Researcher: A helical phenylalanine, nestled against a nanobody's CDR3 loop, marks this site on the target, a carrier domain-containing protein.

The target sequence is: MSARLRIIAAMKQIAEEQKVKLPPLADDLTLNETGFDSLAFAILVARLEDDLGVDPFTLAEDAVFPHTVGDFIRAYENVPA

The starting nanobody is: EVQLVESGGGLVQPGGSLRLSCAASGFSSFSRSAIGWVRRAPGKGEELVATIIVSNGKTWYADSVKGRFTISADISKNTAYLQMNSLRVEDTAVYYCARIIQLWPDQLLFAYWGQGTLVTVSS

Predicted starting complex, target first:
Amino acid sequence: MSARLRIIAAMKQIAEEQKVKLPPLADDLTLNETGFDSLAFAILVARLEDDLGVDPFTLAEDAVFPHTVGDFIRAYENVPA
Amino acid sequence: EVQLVESGGGLVQPGGSLRLSCAASGFSSFSRSAIGWVRRAPGKGEELVATIIVSNGKTWYADSVKGRFTISADISKNTAYLQMNSLRVEDTAVYYCARIIQLWPDQLLFAYWGQGTLVTVSS
Repeated sequence: MSARLRIIAAMKQIAEEQKVKLPPLADDLTLNETGFDSLAFAILVARLEDDLGVDPFTLAEDAVFPHTVGDFIRAYENVPA
Repeated sequence: EVQLVESGGGLVQPGGSLRLSCAASGFSSFSRSAIGWVRRAPGKGEELVATIIVSNGKTWYADSVKGRFTISADISKNTAYLQMNSLRVEDTAVYYCARIIQLWPDQLLFAYWGQGTLVTVSS
């Protein structure tokens, strides 16, 4: 299963657990428009680290921050092999 | 599974010292992580005390602990430490370590909270 499909599945699962009504997860949907609060995003990133073995959003001095769902997904897709 | 486990808390007199440990397991790359210590005193909210970016050793400290506390990391042991010196009664709290994540420039997220370790400073 691709990283994109795993990320989308994780977001849907967490939305169900947190009782968030998730809009369609198009690439141009902003992270704020997902309805996730900070706890939901912390859980999401934690689970994706467990599943995918990478964490592109750890605290860093030169971080580039995702704006959209597409940006978020691309951060995981662009981690070097 | 990824876990952070705090240890090293206890009872100590004012002016004393303790070293807290935050053992990480299941991390894909501890060396690329950022670890923070947060404390919660009775009747108070959470206070971020110290952070470390493990890859370059860069640290940050809250003004309330600056000069007294030192955060460090040992990559070979997948462990972060908080050396607490010159302890005061107001340092009494449950201390938690967490993985620091940032999705927005002005907000930190904390993941993988342990059970915490109690530090009691009393005469």

Modeller: That is target Phe41. Numbering runs sequentially along each chain, without an antibody scheme. All structures and outcomes here are computed predictions, untested by experiment. Substitutions are in the binder, the partners they touch are in the target, and each variant is compared with the baseline, the best design so far.

Researcher: Binder Tyr112 rests on target Ala46 and hydrogen-bonds to its backbone and to Glu49. What does tyrosine 112 to histidine do?

Modeller: It is expected to enhance affinity greatly, and becomes the baseline. Histidine keeps the Ala46 packing and the Glu49 bond, though the Ala46 backbone bond goes, as does one from binder Ile100 to Thr58. The smaller ring probably fits better against this helix.

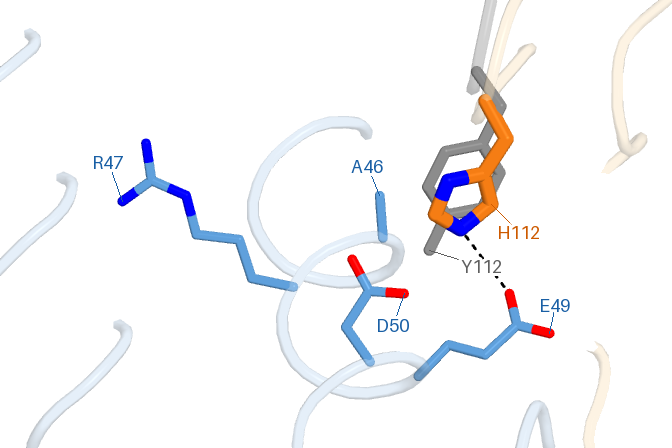
Tyrosine 112 to histidine, with the old side chain gray, the new one orange, and target Ala46, Glu49 and Asp50 blue. Each close-up shows one of several predicted models, with close polar atoms joined by dashes; some don't hold up in repeat predictions, and the text doesn't count them.

Researcher: Leu103 sits among target Phe41, Phe57, Pro66 and Phe72. What about leucine 103 to phenylalanine?

Modeller: It is a poorer predicted binder, so leucine stays. The ring reaches Leu31 but loses Phe72, suggesting that this hydrophobic pocket prefers leucine's shape.

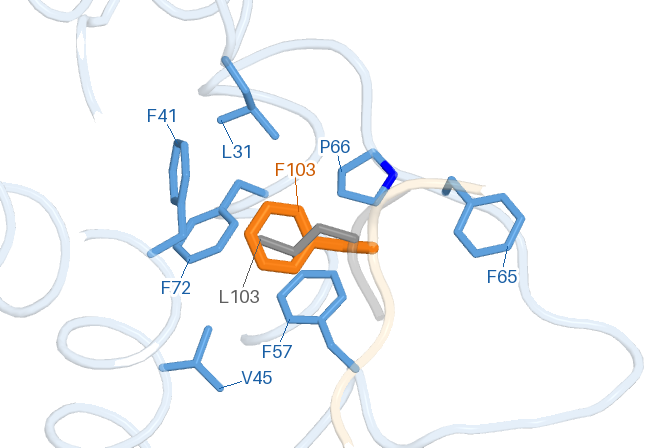
Leucine 103 to phenylalanine, among target Leu31, Phe41, Phe57 and Phe72.

Researcher: One variant combines threonine 51 to histidine, isoleucine 53 to valine, lysine 58 to serine and leucine 109 to glutamine. Thr51 has no stable partner, Ile53 touches Leu59 and Ala60, Lys58 salt-bridges Glu61, and Leu109 covers Ser38, Phe41 and Ala42.

Modeller: It comes out behind in the prediction and is dropped. His51 gains Leu59, but Val53 loses Ala60, Ser58 lacks the salt bridge, and Gln109 retains only Ala42. Lost charge pairing and hydrophobic packing may both contribute.

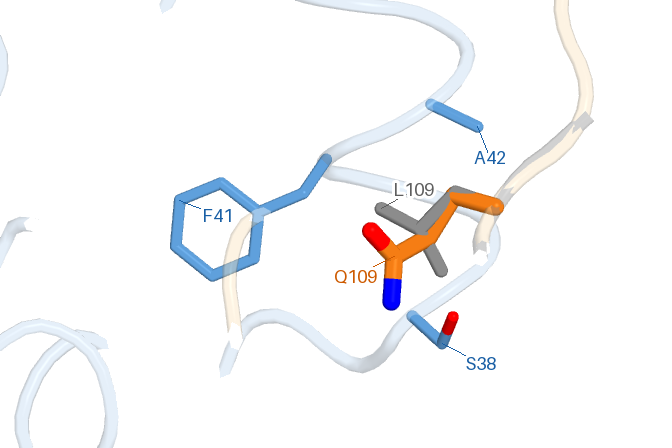
Leucine 109 to glutamine, beside target Ser38, Phe41 and Ala42.

Researcher: Arg99 lies against target Glu49 and Asp55, forming salt bridges with both. How does arginine 99 to lysine fare?

Modeller: This is a better predicted binder and the new baseline. Lysine keeps both bridges, while binder Ser28 gains bonds to Glu49 and contact with Val54, and binder Ile53 loses Ala60. A smaller charged tip may settle more easily between the acids.

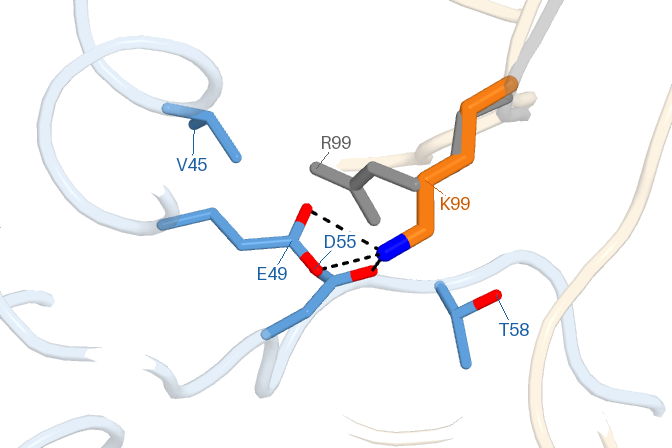
Arginine 99 to lysine, near target Glu49 and Asp55.

Researcher: Take serine 28 to arginine, isoleucine 100 to valine, tryptophan 104 to phenylalanine and glutamine 107 to glutamate together. Ser28 contacts Glu49 and Val54, Ile100 meets Leu59 through packing and a backbone bond, Trp104 touches Phe41, and Gln107 grazes Ser38.

Modeller: The set comes out ahead in the prediction, and all four carry forward. Arg28 switches to Gly53, bonding to its backbone, Val100 preserves the Leu59 contacts, Phe104 adds Leu31, and Glu107 hydrogen-bonds to Ser38. The added packing or bonding could help, but no substitution can be credited alone.

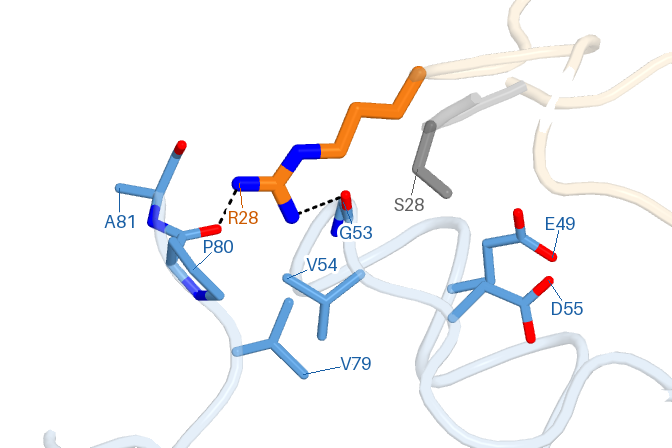
Serine 28 to arginine, near target Glu49, Gly53 and Val54.

Researcher: Leu103 now touches target Phe41, Phe57 and Phe72. What happens with leucine 103 to aspartate?

Modeller: Predicted affinity falls sharply, and leucine is retained. No reliable bound arrangement emerges, plausibly because burying a charge among aromatic rings strips away its water without supplying a partner.

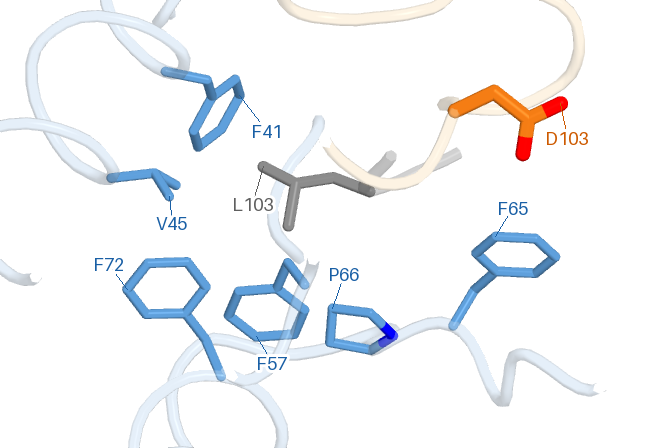
Leucine 103 to aspartate, overlaid on the baseline pose with target Phe41, Phe57 and Phe72.

Researcher: And histidine 112 to lysine, where histidine leans on Ala46 and bonds to Glu49?

Modeller: That is expected to reduce affinity, so histidine stays. Lysine keeps Ala46 but trades the Glu49 bond for a salt bridge with Asp50. A compact partner for Glu49 seems to matter more than positive charge.

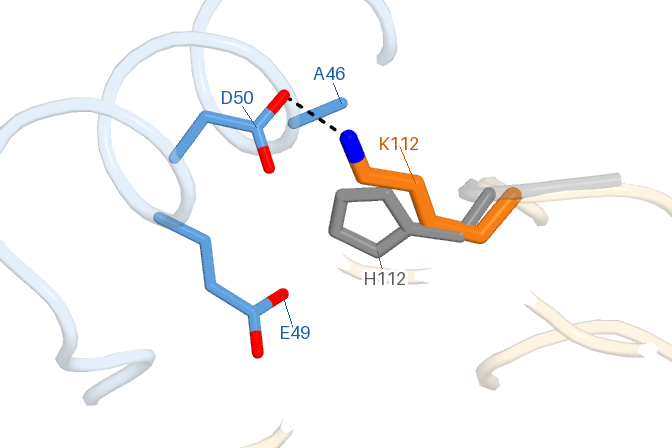
Histidine 112 to lysine, beside target Ala46, Glu49 and Asp50.

Researcher: Arg32 only brushes target Thr58. What about arginine 32 to serine?

Modeller: The prediction is essentially level, and the baseline stands. Serine is just as peripheral, which probably explains why the charge is dispensable.

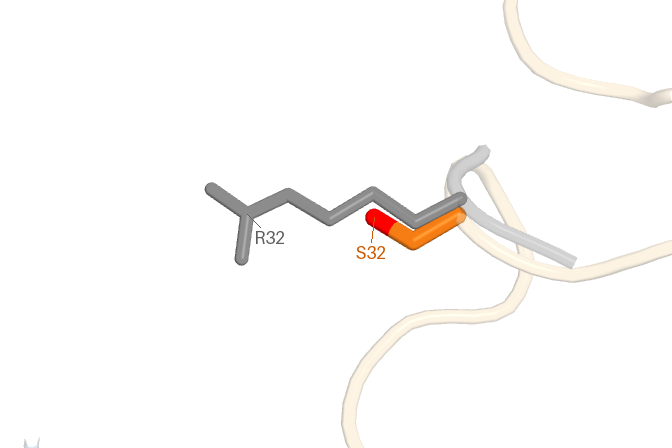
Arginine 32 to serine, with no target residue close enough to draw.

Researcher: Arg28 lies against Gly53 and bonds to its backbone. What follows from arginine 28 to glutamate?

Modeller: Expected affinity hardly moves, and arginine remains. Glutamate loses the bond and only skims Gly53, so that contact appears to contribute little.

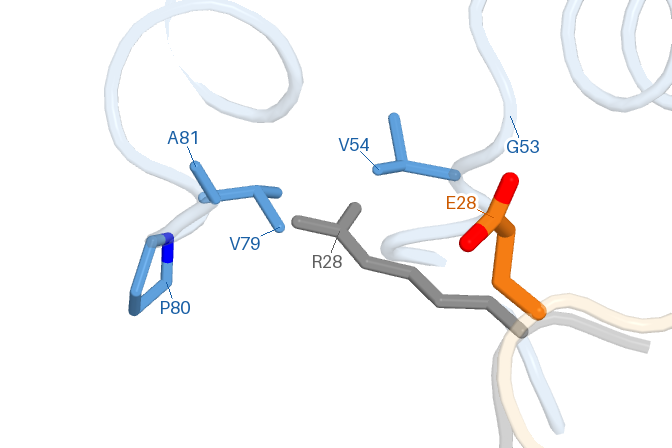
Arginine 28 to glutamate, near target Gly53 and Val54.

Researcher: Consider arginine 32 to serine, serine 33 to tyrosine, lysine 99 to arginine and histidine 112 to tyrosine. Arg32 and Ser33 graze Thr58, Lys99 bridges Glu49 and Asp55, and His112 meets Ala46 and Glu49.

Modeller: The combination is a far poorer predicted binder and is set aside. Ser32 bonds to Thr58 and Tyr33 to Glu49, but Arg99 keeps its bridges without the packing, and Tyr112 lacks the Glu49 bond. Binder Val2 and Arg28 also lose hydrogen bonds. The reversions at 99 and 112 are plausible causes, given their earlier individual effects.

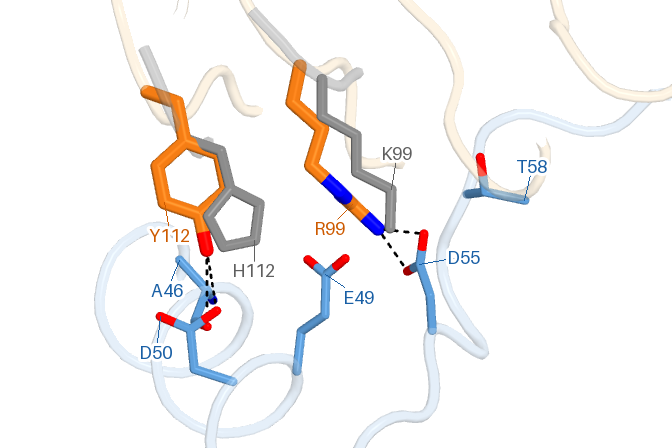
Lysine 99 to arginine and histidine 112 to tyrosine, with target Ala46, Glu49 and Asp55.

Researcher: Ile101 sits against target Val45 and Phe57. How about isoleucine 101 to valine?

Modeller: The two are about even in the prediction, so isoleucine stays. Valine holds both contacts, and binder Leu103 now reaches Val45, perhaps compensating for the missing carbon.

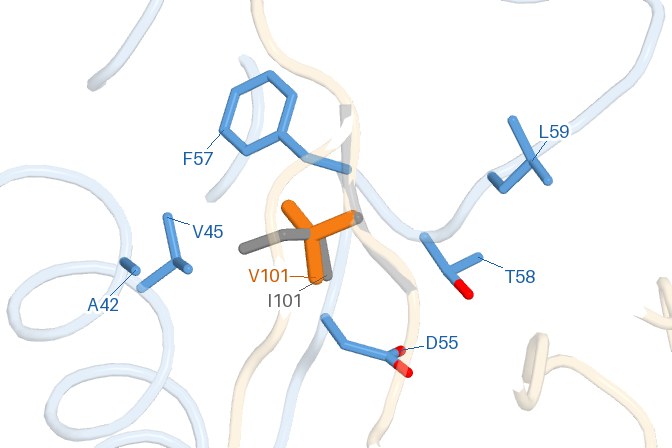
Isoleucine 101 to valine, beside target Val45 and Phe57.

Researcher: What of isoleucine 53 to leucine, at the contact with Leu59 and Ala60?

Modeller: Modelled affinity is similar, leaving the baseline in place. Leucine keeps Leu59 and exchanges Ala60 for Glu61, while binder Leu108 gains Leu59 and binder Arg28 loses its Gly53 bond. Either hydrophobic shape seems adequate.

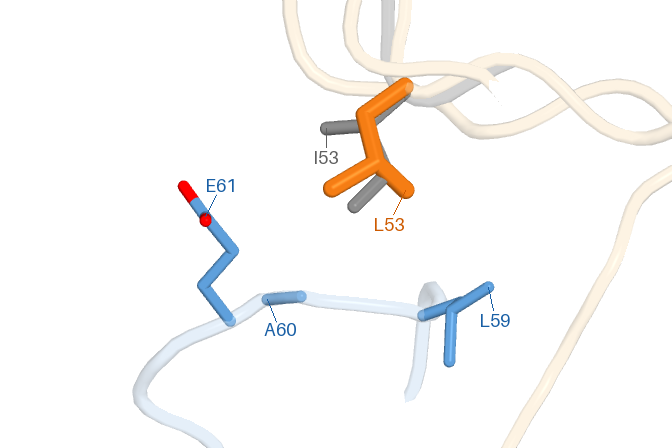
Isoleucine 53 to leucine, beside target Leu59, Ala60 and Glu61.

Researcher: Asn56 hydrogen-bonds to target Glu61. What does asparagine 56 to serine do?

Modeller: It makes no appreciable predicted difference and is not adopted. Serine scarcely reaches Glu61. The original bond may be worth little because water can replace it.

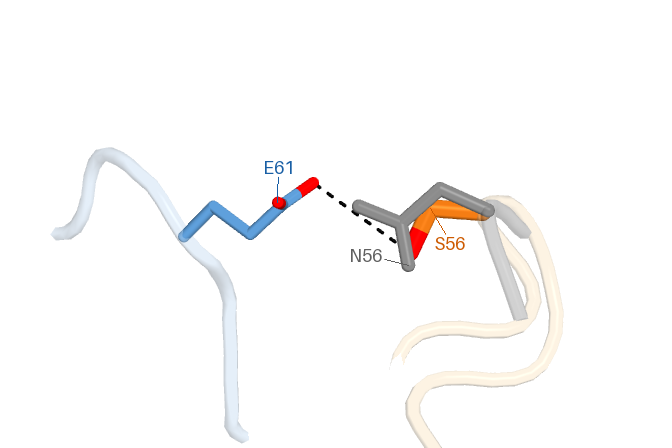
Asparagine 56 to serine, near target Glu61.

Researcher: With His112 on Ala46 and bonded to Glu49, how does histidine 112 to tyrosine fare alone?

Modeller: It comes out far behind in the prediction, so histidine is kept. Tyrosine bonds to both Glu49 and the Ala46 backbone, but binder Val2 loses its Asp50 bond and binder Lys99 its Glu49 packing. The larger ring may make its own contacts at its neighbours' expense.

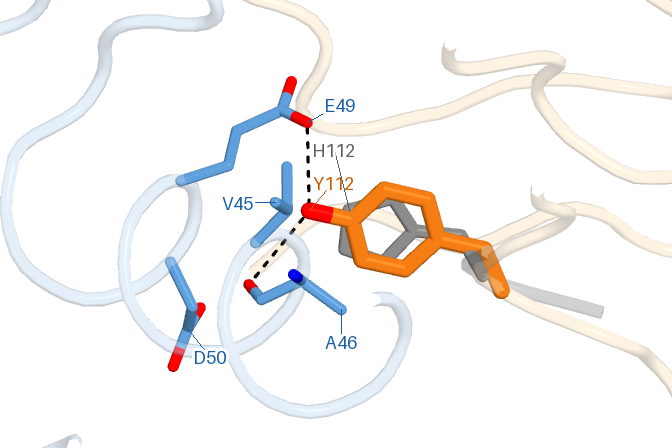
Histidine 112 to tyrosine, beside target Ala46, Glu49 and Asp50.

Researcher: Suppose isoleucine 53 to arginine and glutamate 107 to arginine accompany lysine 99 to arginine and histidine 112 to tyrosine. Ile53 touches Leu59 and Ala60, Glu107 bonds to Ser38, Lys99 pairs with Glu49 and Asp55, and His112 contacts Ala46 and Glu49.

Modeller: This is expected to reduce affinity greatly and is discarded. Arg53 moves to Thr58 and Arg107 still bonds to Ser38, but Arg99 loses Asp55 and Tyr112 keeps only Ala46. Contacts shift elsewhere too, with binder Val2 losing Glu49 and Asp50. Poorer engagement of the acidic patch is a likely contributor, though the substitutions cannot be separated here.

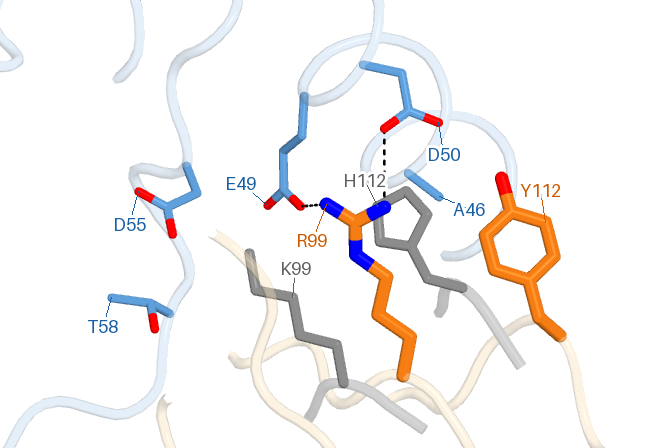
Lysine 99 to arginine and histidine 112 to tyrosine, with target Glu49, Asp50 and Asp55.

Researcher: Another variant has serine 33 to arginine, valine 100 to leucine, leucine 103 to asparagine and glutamate 107 to alanine. The old residues respectively graze Thr58, hold Leu59, occupy the phenylalanine pocket and bond to Ser38.

Modeller: It is a much poorer predicted binder, and the baseline holds. There is no dependable pose to read contacts from. I suspect the polar Asn103, by analogy with aspartate, but the others may contribute.

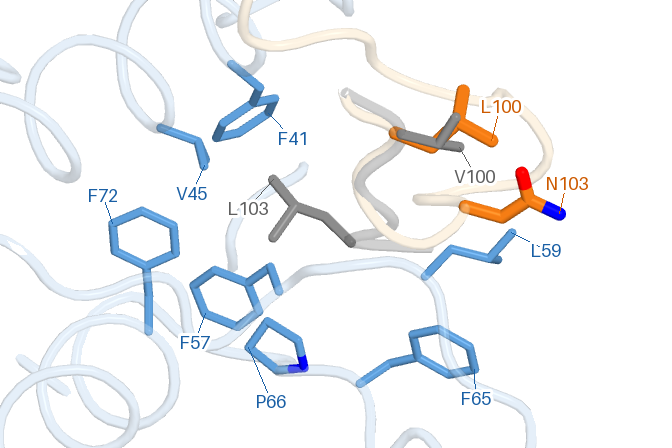
Leucine 103 to asparagine and valine 100 to leucine, overlaid on the baseline pose with target Phe41, Phe57 and Leu59.

Researcher: Ala34 touches Leu59 and makes a backbone hydrogen bond to Thr58. What about alanine 34 to leucine?

Modeller: Expected affinity drops steeply, so alanine stays. Leucine loses both interactions and merely brushes Thr58, while binder Ile53 loses Ala60 and binder Lys58 its Glu61 bridge. The extra bulk probably pushes this target loop away.

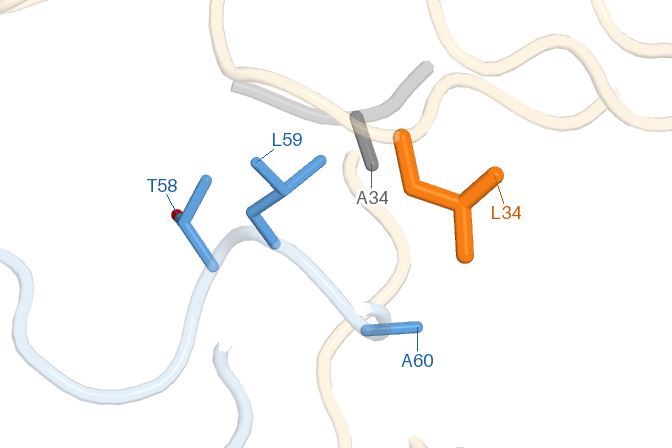
Alanine 34 to leucine, beside target Thr58, Leu59 and Ala60.

Researcher: And arginine 32 to asparagine, at that glancing contact with Thr58?

Modeller: The prediction is much the same, and arginine is kept. Asparagine hardly engages Thr58 either, consistent with a tolerant edge position.

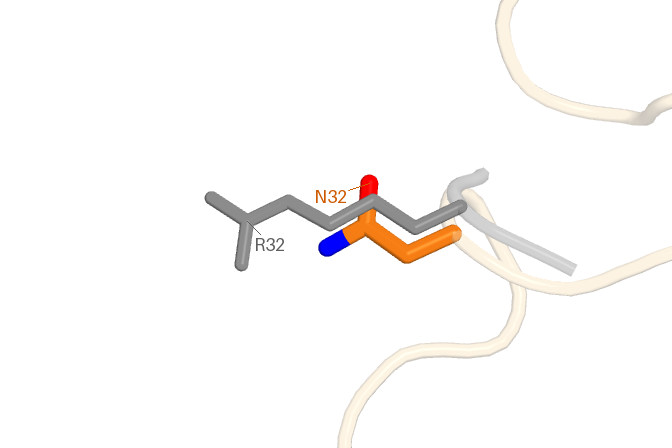
Arginine 32 to asparagine, with no target residue near enough to show.

Researcher: How does leucine 103 to phenylalanine fare on this baseline, where leucine contacts Phe41, Phe57 and Phe72?

Modeller: It again comes out behind in the prediction. The ring keeps those partners and adds Leu31 and Pro66, but binder Phe104 loses Leu31. The adjacent rings may compete for room, so more contacts need not mean a better fit.

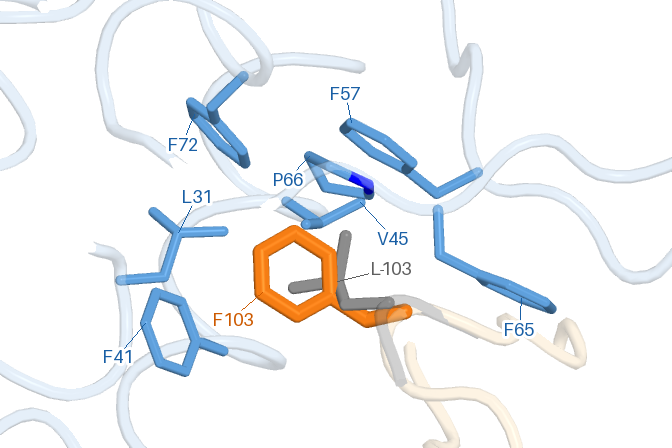
Leucine 103 to phenylalanine, among target Leu31, Phe41, Phe57, Pro66 and Phe72.

Researcher: Which design leads overall?

Modeller: The one carrying Arg28, Lys99, Val100, Phe104, Glu107 and His112, a far better predicted binder than the start.

Its sequence is: EVQLVESGGGLVQPGGSLRLSCAASGFRSFSRSAIGWVRRAPGKGEELVATIIVSNGKTWYADSVKGRFTISADISKNTAYLQMNSLRVEDTAVYYCAKVIQLFPDELLFAHWGQGTLVTVSS

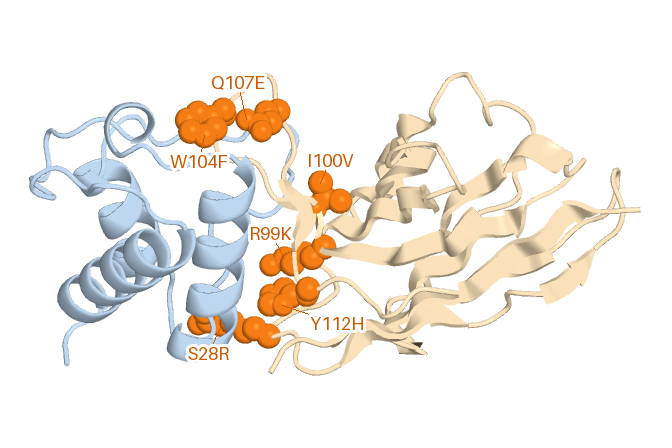
The final complex, with the target pale blue, the binder pale orange and side chains differing from the start as orange spheres.

Researcher: What does this target want from a binder?

Modeller: The predictions favor a hydrophobic CDR3 centre, with Leu103 among target Phe41, Phe57 and Phe72, flanked by nonpolar residues at 101 and 104. The backbone at binder 100 and 102 pairs with target Leu59 and Phe57. At the acidic patch, they favor lysine at 99, bridging Glu49 and Asp55, and histidine at 112, beside Ala46 and Glu49. Binder 34 does better small. Binder Lys58 and Leu109 look worth keeping, though they are only substituted in a group, while 28, 32 and 56 tolerate the single substitutions tried, and 53 and 101 accept similar hydrophobic residues. The predictions argue against polar or aromatic residues at 103, bulk at 34, arginine at 99, and lysine or especially tyrosine at 112.